Client: What chemical problem does this site pose? My target is a KH type-2 domain-containing protein from Eucalyptus.

Target sequence: MARKVVIDLMTEDNTRKAKARTIATSAATDVISTRYVGERGTMLEVIAERIEADTVVGKIRKEAKLRDAKLISVGDQN

Starting antibody Fv: VH: QVQLVQSGAEVKKPGASVKVSCKAFGYISEYSIIHWVRQAPGQGLEWVGWIIMGNGKTNYAQKFQGRVTMTRDTSISTAYMELSRLRSDDTAVYYCARGAEDAWSLAIWGQGTMVTVSS VL: DIQMTQSPSSVSASVGDRVTIACRASESIYSNLNWYQQRPGKAPQLLIYTASSLQSGVPSRFSGSGSGTDFTLTINSLQPEDFATYYCQQGQFNPSTFGGGTKLEIK

Predicted complex (target, then binder):
């Protein structure tokens, strides 16, 4: 039922990473968790009941100024 | 300049409930997350949970799941935390807090609300 | 839950000293570590966020370092107003957890 999205933020800048996480937490519907994952913590994992992955990535690119952020995976969380 | 002002101290008996308010003055966005953190006398800080002001979604520490309810009223920029079935070890100062740039880095704190649970 | 272990639990130091406080996470939290100061009878105040970023208005004598599991808060040239308890906090995992605190006593 829940969806899992992983976004590579393509940055080690802690301020921009934090902004991206806040955007994702607020933009997804019924967020269950957000956290950093992957080597050096540069990927953002979002688990929510409903999440429009392309919309969230677009908001991160624009609002956190992370133009190279990219969607890595979208799937169901079991 | 954002400021969080909490409701006054409460004295409760075991088994009762308490509802603490946290009114925000200044800018609060739909993205703002209000955290609740408590501190028992002489003890450290313990995270209770958070609420997103814009959509009312919550996340609670497992320890409080089933006893805590967090709500908000966006028309008066106020978050609430209600803790039920109180027991003596719930005696603590309850803080609300929020981030500035990072929602999990708590830059702005309320003054705290002392809740005393006495038999 | 992620255990956050602070050391030492208390320290006595003199004005002008350099003090270091350590925080260890039970598993990697990358850089998602914050430091707070709490003066007696007051709410905590954020000092350092995301391991090493200085919060606005915090004196430059405070600094943070570390990543992964091992983190340090340093106070260079201790001042009388630095008498307080210091807490680390991780925001990587649910629930967010705090260290047990380090009480700094000024001689």
């Amino acid at each position: 039922m829940a969806r899992k999205v992983v976004i590579d933020l393509m940055t080690e800048d802690n301020t921009r990473k934090a902004k991206a996480r806040t955007i994702a937490t607020s933009a997804a519907t019924d967020v269950i968790s957000t956290r950093y994952v992957g080597e050096r913590g540069t990927m953002l994992e979002v688990i929510a009941e409903r999440i429009e992955a392309d919309t969230v990535v677009g908001k991160i690119r624009k609002e956190a100024k992370l133009r190279d952020a990219k969607l890595i995976s979208v799937g169901d969380q079991n | 300049q954002v400021q969080l002002v909490q409701s006054g101290a409460e004295v409760k008996k075991p088994g009762a409930s308490v509802k603490v308010s946290c009114k925000a003055f200044g800018y609060i966005s739909e993205y703002s997350i209000i955290h609740w953190v408590r501190q028992a006398p002489g003890q450290g800080l313990e995270w209770v949970g958070w609420i997103i002001m814009g959509n009312g979604k919550t996340n609670y520490a497992q320890k409080f799941q089933g006893r805590v309810t967090m709500t908000r009223d966006t028309s008066i920029s106020t978050a609430y935390m209600e803790l039920s079935r109180l027991r003596s070890d719930d005696t603590a100062v309850y803080y609300c807090a929020r981030g500035a740039e990072d929602a999990w880095s708590l830059a702005i704190w309320g003054q705290g609300t002392m809740v005393t649970v006495s038999s | 839950d992620i255990q956050m272990t602070q050391s030492p639990s208390s320290v006595s130091a003199s004005v002008g000293d350099r003090v270091t406080i350590a925080c260890r996470a039970s598993e990697s939290i990358y850089s998602n570590l914050n430091w707070y100061q709490q003066r007696p009878g007051k709410a905590p105040q954020l000092l350092i966020y995301t391991a090493s970023s200085l919060q606005s208005g915090v004196p430059s004598r405070f600094s943070g370092s570390g990543s992964g599991t091992d983190f340090t808060l340093t106070i260079n040239s201790l001042q009388p107003e630095d008498f307080a308890t210091y807490y680390c906090q991780q925001g990587q995992f649910n629930p967010s957890t705090f260290g047990g605190g380090t009480k700094l006593e000024i001689k």

Consultant: The site spans a helix, a strand and nearby loops, mixing small side chains, arginines and exposed backbone. A binder has to cover that surface while satisfying the polar groups it takes away from water. Every structure and outcome here is computed, with no experiment behind it. Numbering is sequential along each chain; H: and L: mark the binder's heavy and light chains, and target residues have no prefix.

Client: Is L:N32E predicted to be a gain-of-affinity substitution?

Consultant: Yes, predicted affinity improves greatly. In CDR-L1, asparagine only grazes R21 and Y36, whereas glutamate rests against Y36, and L:Q92 and L:F93 gain contact with R35. Extra reach and a negative charge near arginines may both help. The change enters the parent sequence, on which the next variant is built.

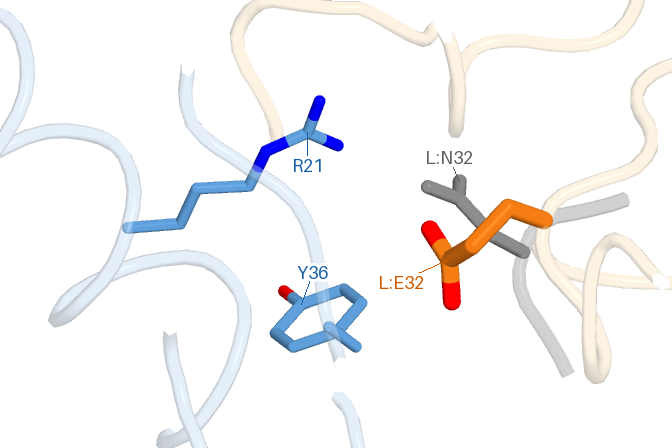
L:N32E near R21 and Y36, with the old side chain gray, the new one orange and target residues blue. Throughout, dashed lines are the polar contacts of just the one model drawn; the text follows the consensus of the predictions, so the two can differ.

Client: Hypothetically, would H:Y31F make binding worse or better?

Consultant: Worse, in the prediction. This CDR-H1 tyrosine lies against I23, S26 and E63, hydrogen-bonding to E63 and, through its backbone, to S26. Phenylalanine keeps only the packing against S26, suggesting that the hydroxyl anchors the ring.

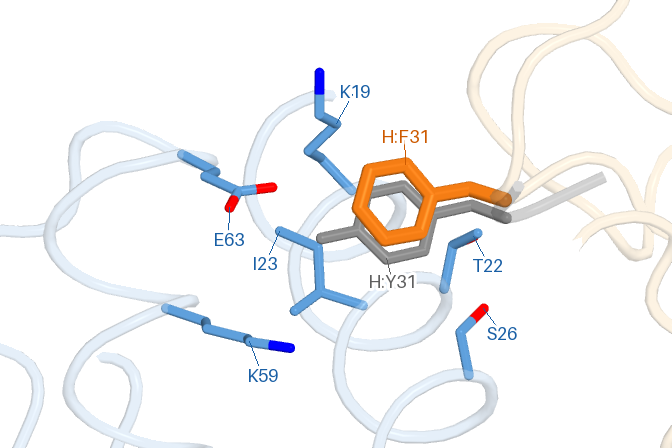
H:Y31F with T22, I23, S26 and E63.

Client: True or false: H:W104N+L:Y30H would boost predicted affinity.

Consultant: False; it is expected to fall sharply. In the parent sequence, H:W104 of CDR-H3 covers R21 and T25, while L:Y30 of CDR-L1 meets Y36, V37, R40 and G41 and hydrogen-bonds to the G38 backbone. The variant cannot be placed reliably on the target, and neither change can be blamed alone.

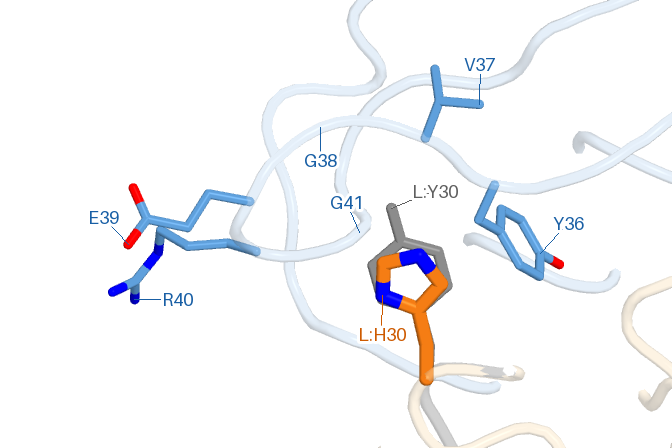
L:Y30H beside the target segment from Y36 to G41.

Client: Gain, loss or no change from H:N55Q?

Consultant: Essentially no change is predicted. Either amide at this CDR-H2 position hydrogen-bonds to the S26 backbone, so the added length seems tolerated. The parent sequence keeps asparagine.

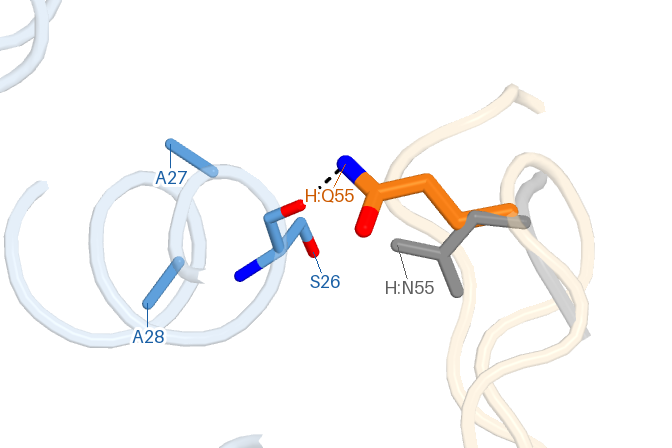
H:N55Q alongside S26, A27 and A28.

Client: Is L:Q92V a gain-of-affinity substitution in the model?

Consultant: No, it greatly reduces modelled affinity. This CDR-L3 glutamine sits against R35 and Y36, bonding to the Y36 backbone with its side chain and to R21 with its own backbone. Valine keeps R35 but trades those bonds for a backbone link to T34, and heavy-chain contacts move along the helix. The amide may hold the binder in register.

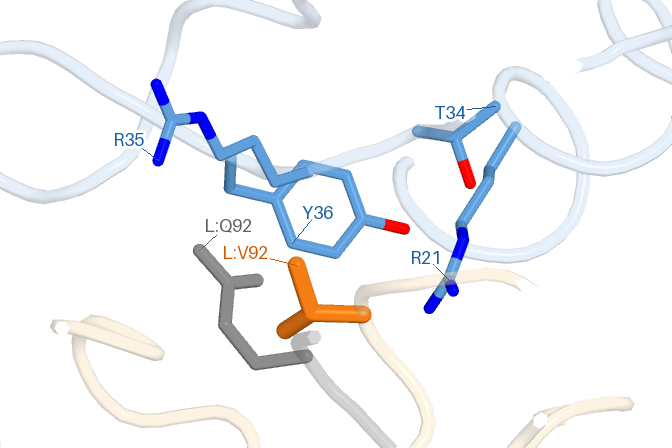
L:Q92V among R21, T34, R35 and Y36.

Client: Would L:Q92Y make the binder worse or better?

Consultant: Much worse, as computed. Tyrosine finds hydrogen bonds to S33 and E45, but those to R21 and Y36 disappear and the binder shifts on the target. The new bonds apparently do not make up for the old arrangement.

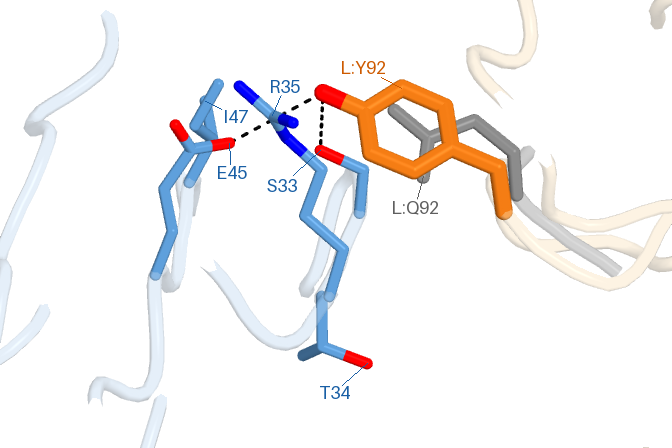
L:Q92Y near S33, T34, R35 and E45, with the old binder laid onto the new pose.

Client: True or false: L:Y30W would raise computed affinity.

Consultant: False; computed affinity drops steeply. Tryptophan lies along G38 to G41, but gives up packing with Y36 and V37 and bonds to the backbone of Y36 instead of G38. The larger ring probably fits this loop poorly.

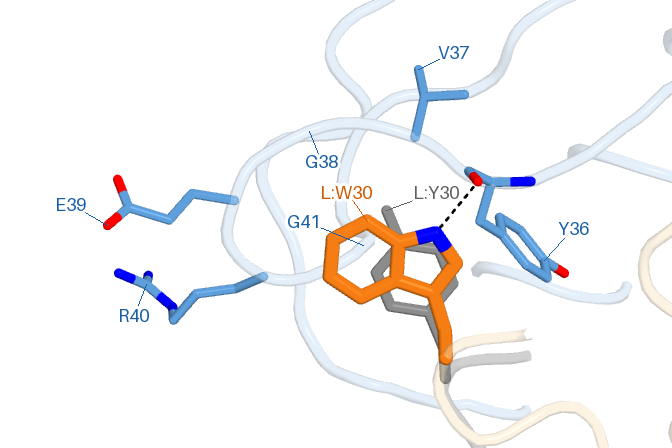
L:Y30W with target residues Y36 through G41.

Client: Gain, loss or no change from L:G91V+L:F93D?

Consultant: A predicted gain, and both CDR-L3 changes join the parent sequence. Valine preserves glycine's backbone bond to R21. Aspartate replaces phenylalanine's packing against R35 with faint contacts to R21, S33 and R35. Elsewhere, H:N55 and H:K57 gain bonds to S26, though H:K57 loses a salt bridge to D30. Valine may stiffen the loop and aspartate may suit the arginines, but their contributions cannot be separated.

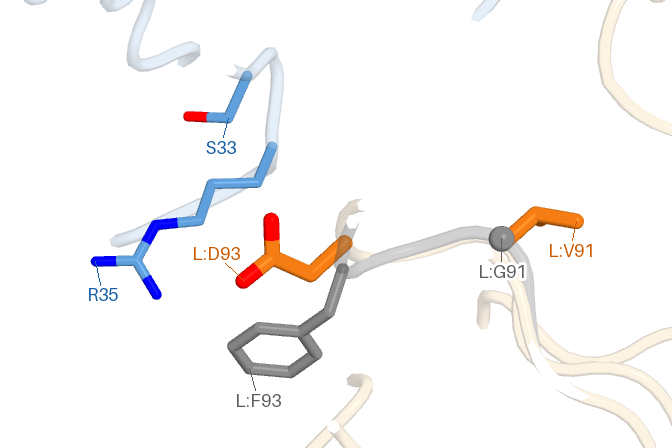
L:G91V+L:F93D with S33 and R35.

Client: Is L:Y30N expected to gain affinity?

Consultant: No, expected affinity falls. Asparagine bonds to the Y36 backbone, and L:T50 gains a bond to N14, but tyrosine's broad loop coverage and G38 bond are gone, which seems the greater cost.

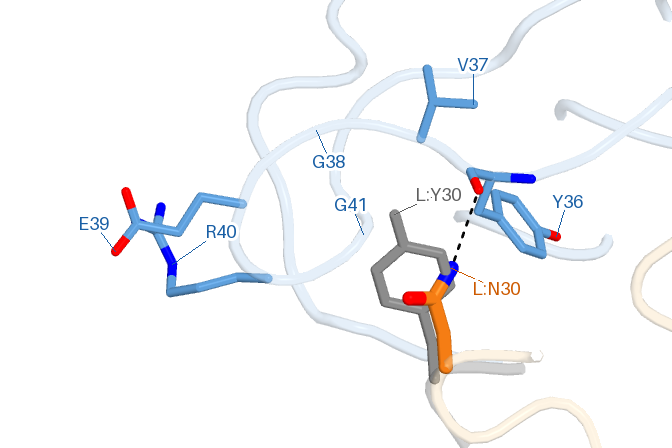
L:Y30N next to Y36, G38, R40 and G41.

Client: Hypothetically, is binding worse or better with L:Q92L?

Consultant: Far worse, by prediction. Leucine retains the backbone bond to R21 and the packing with R35 and Y36, and L:E27 even gains a salt bridge to R35. What it lacks is the side-chain bond to the Y36 backbone. Valine and tyrosine lack it too, which points to that bond as glutamine's key contribution.

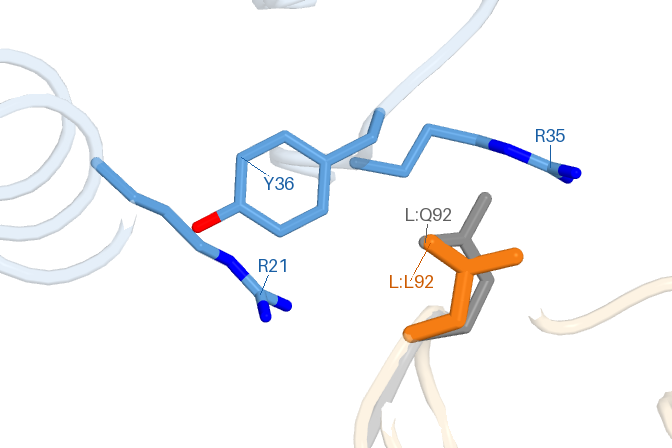
L:Q92L beside R21, R35 and Y36.

Client: True or false: H:Y31T+L:E27R would boost modelled affinity.

Consultant: False; modelled affinity goes down. Threonine keeps S26 but loses T22, I23 and E63. In CDR-L1, glutamate brushes R35, while arginine finds no lasting partner. Lost helix coverage would echo H:Y31F, though charge repulsion could also contribute.

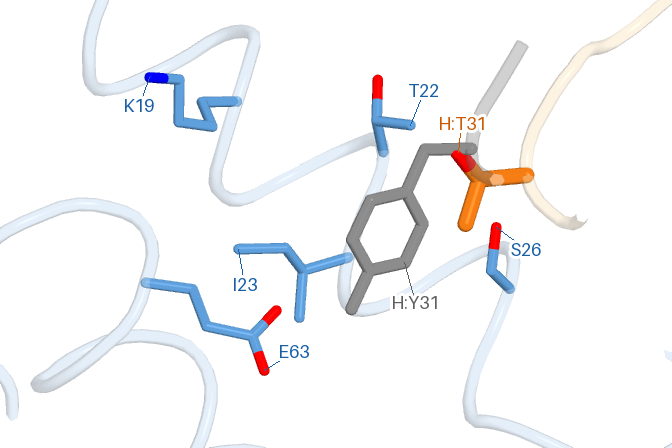
H:Y31T facing T22, I23, S26 and E63.

Client: Gain, loss or no change from H:W104Q+L:D93Q?

Consultant: A large predicted loss. Tryptophan spans A18, R21 and T25 and hydrogen-bonds to T22; glutamine merely skims R21. H:Y31 also loses its E63 bond. Contacts at L:93 are faint before and after, so the missing ring is the likelier cause, although it is not isolated.

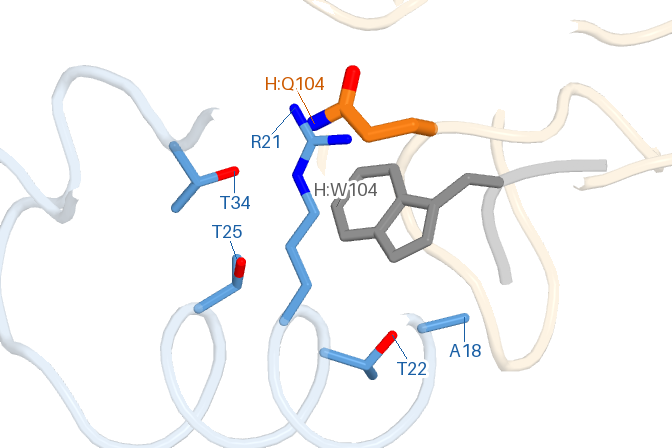
H:W104Q with A18, R21, T22 and T25.

Client: Is H:G99Q a predicted gain-of-affinity substitution?

Consultant: Yes, predicted affinity improves, and the parent sequence takes it up. This CDR-H3 glycine has no stable contact, and glutamine only just reaches T22. H:D102 moves from A18 to T15, and H:Y31 loses packing with E63. These contacts do not clearly explain the gain.

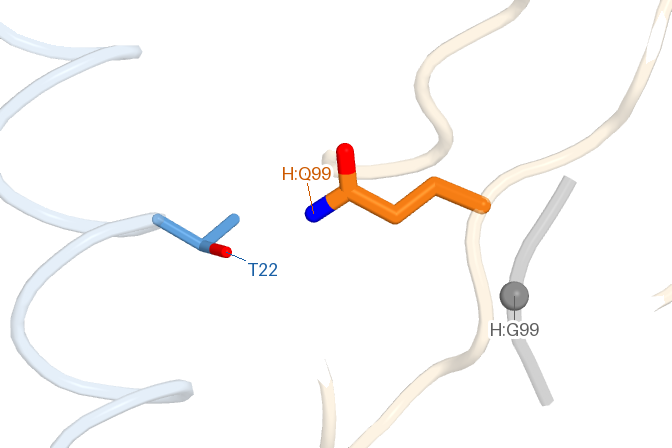
H:G99Q near T22.

Client: Would H:K57N make binding worse or better?

Consultant: Neither, as modelled. The CDR-H2 lysine bonds to the backbones of S26, A27 and A28. Asparagine keeps the S26 and A28 bonds, while H:W50 loses contact with V31. A neutral donor appears sufficient, but lysine stays.

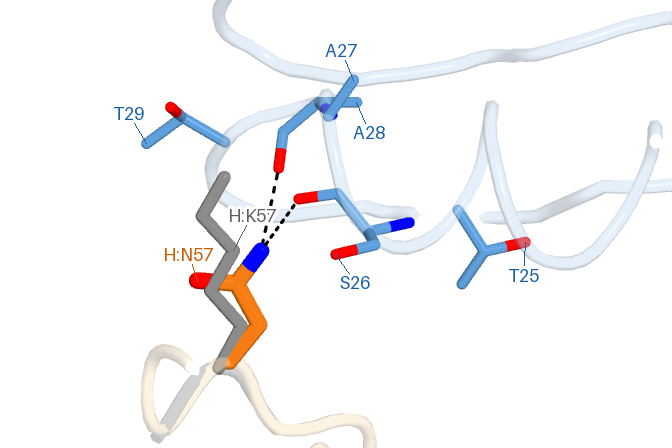
H:K57N along T25 to T29.

Client: True or false: L:Y30V would increase expected affinity.

Consultant: False; expected affinity stays about level, and tyrosine is retained. Valine makes only glancing contact with Y36 and G41, the G38 bond goes, and L:D93 loses the salt bridge it now has with R35. The contacts do not explain why valine is tolerated when asparagine and tryptophan are not, and the parent sequences also differ.

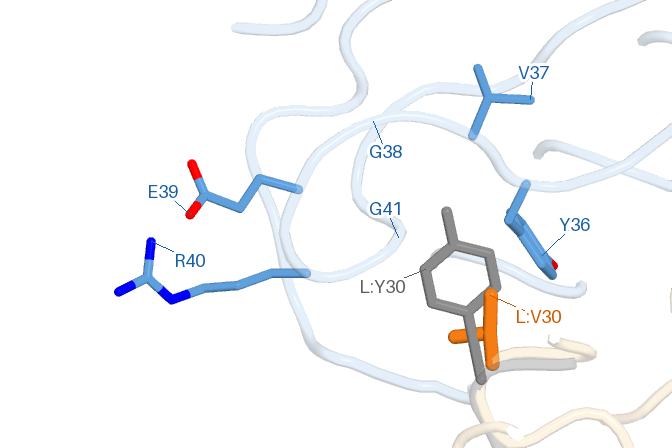
L:Y30V beside the stretch from Y36 to G41.

Client: Which design comes out best overall?

Consultant: The one carrying L:N32E+L:G91V+L:F93D+H:G99Q, predicted to be far better than the start, with a confidently modelled interface.

Final sequence: VH: QVQLVQSGAEVKKPGASVKVSCKAFGYISEYSIIHWVRQAPGQGLEWVGWIIMGNGKTNYAQKFQGRVTMTRDTSISTAYMELSRLRSDDTAVYYCARQAEDAWSLAIWGQGTMVTVSS VL: DIQMTQSPSSVSASVGDRVTIACRASESIYSELNWYQQRPGKAPQLLIYTASSLQSGVPSRFSGSGSGTDFTLTINSLQPEDFATYYCQQVQDNPSTFGGGTKLEIK

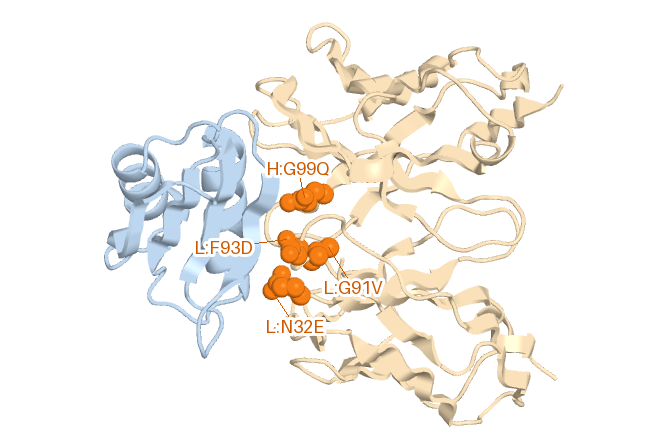
The final complex, with the target pale blue, the binder pale orange and side chains that differ from the start as orange spheres.

Client: What does this target want from a binder?

Consultant: Along the strand, the predictions favor glutamine at L:92, bonding to the Y36 backbone, and glutamate at L:32 against Y36. They also favor L:V91 and L:D93 as a pair near R21 and R35. On the helix, they favor aromatic side chains that can hydrogen-bond: H:Y31 reaching E63 and, judging from paired changes only, H:W104 reaching T22. Glutamine is preferred to glycine at H:99.

There is more latitude at H:55 and H:57, where the alternative polar side chains still bond to the target's backbone. L:30 accepts tyrosine or valine, but tryptophan and asparagine are disfavored. The predictions also argue against hydrophobic or aromatic replacements for L:Q92, removing the H:Y31 hydroxyl, and probably shrinking H:W104 to an amide.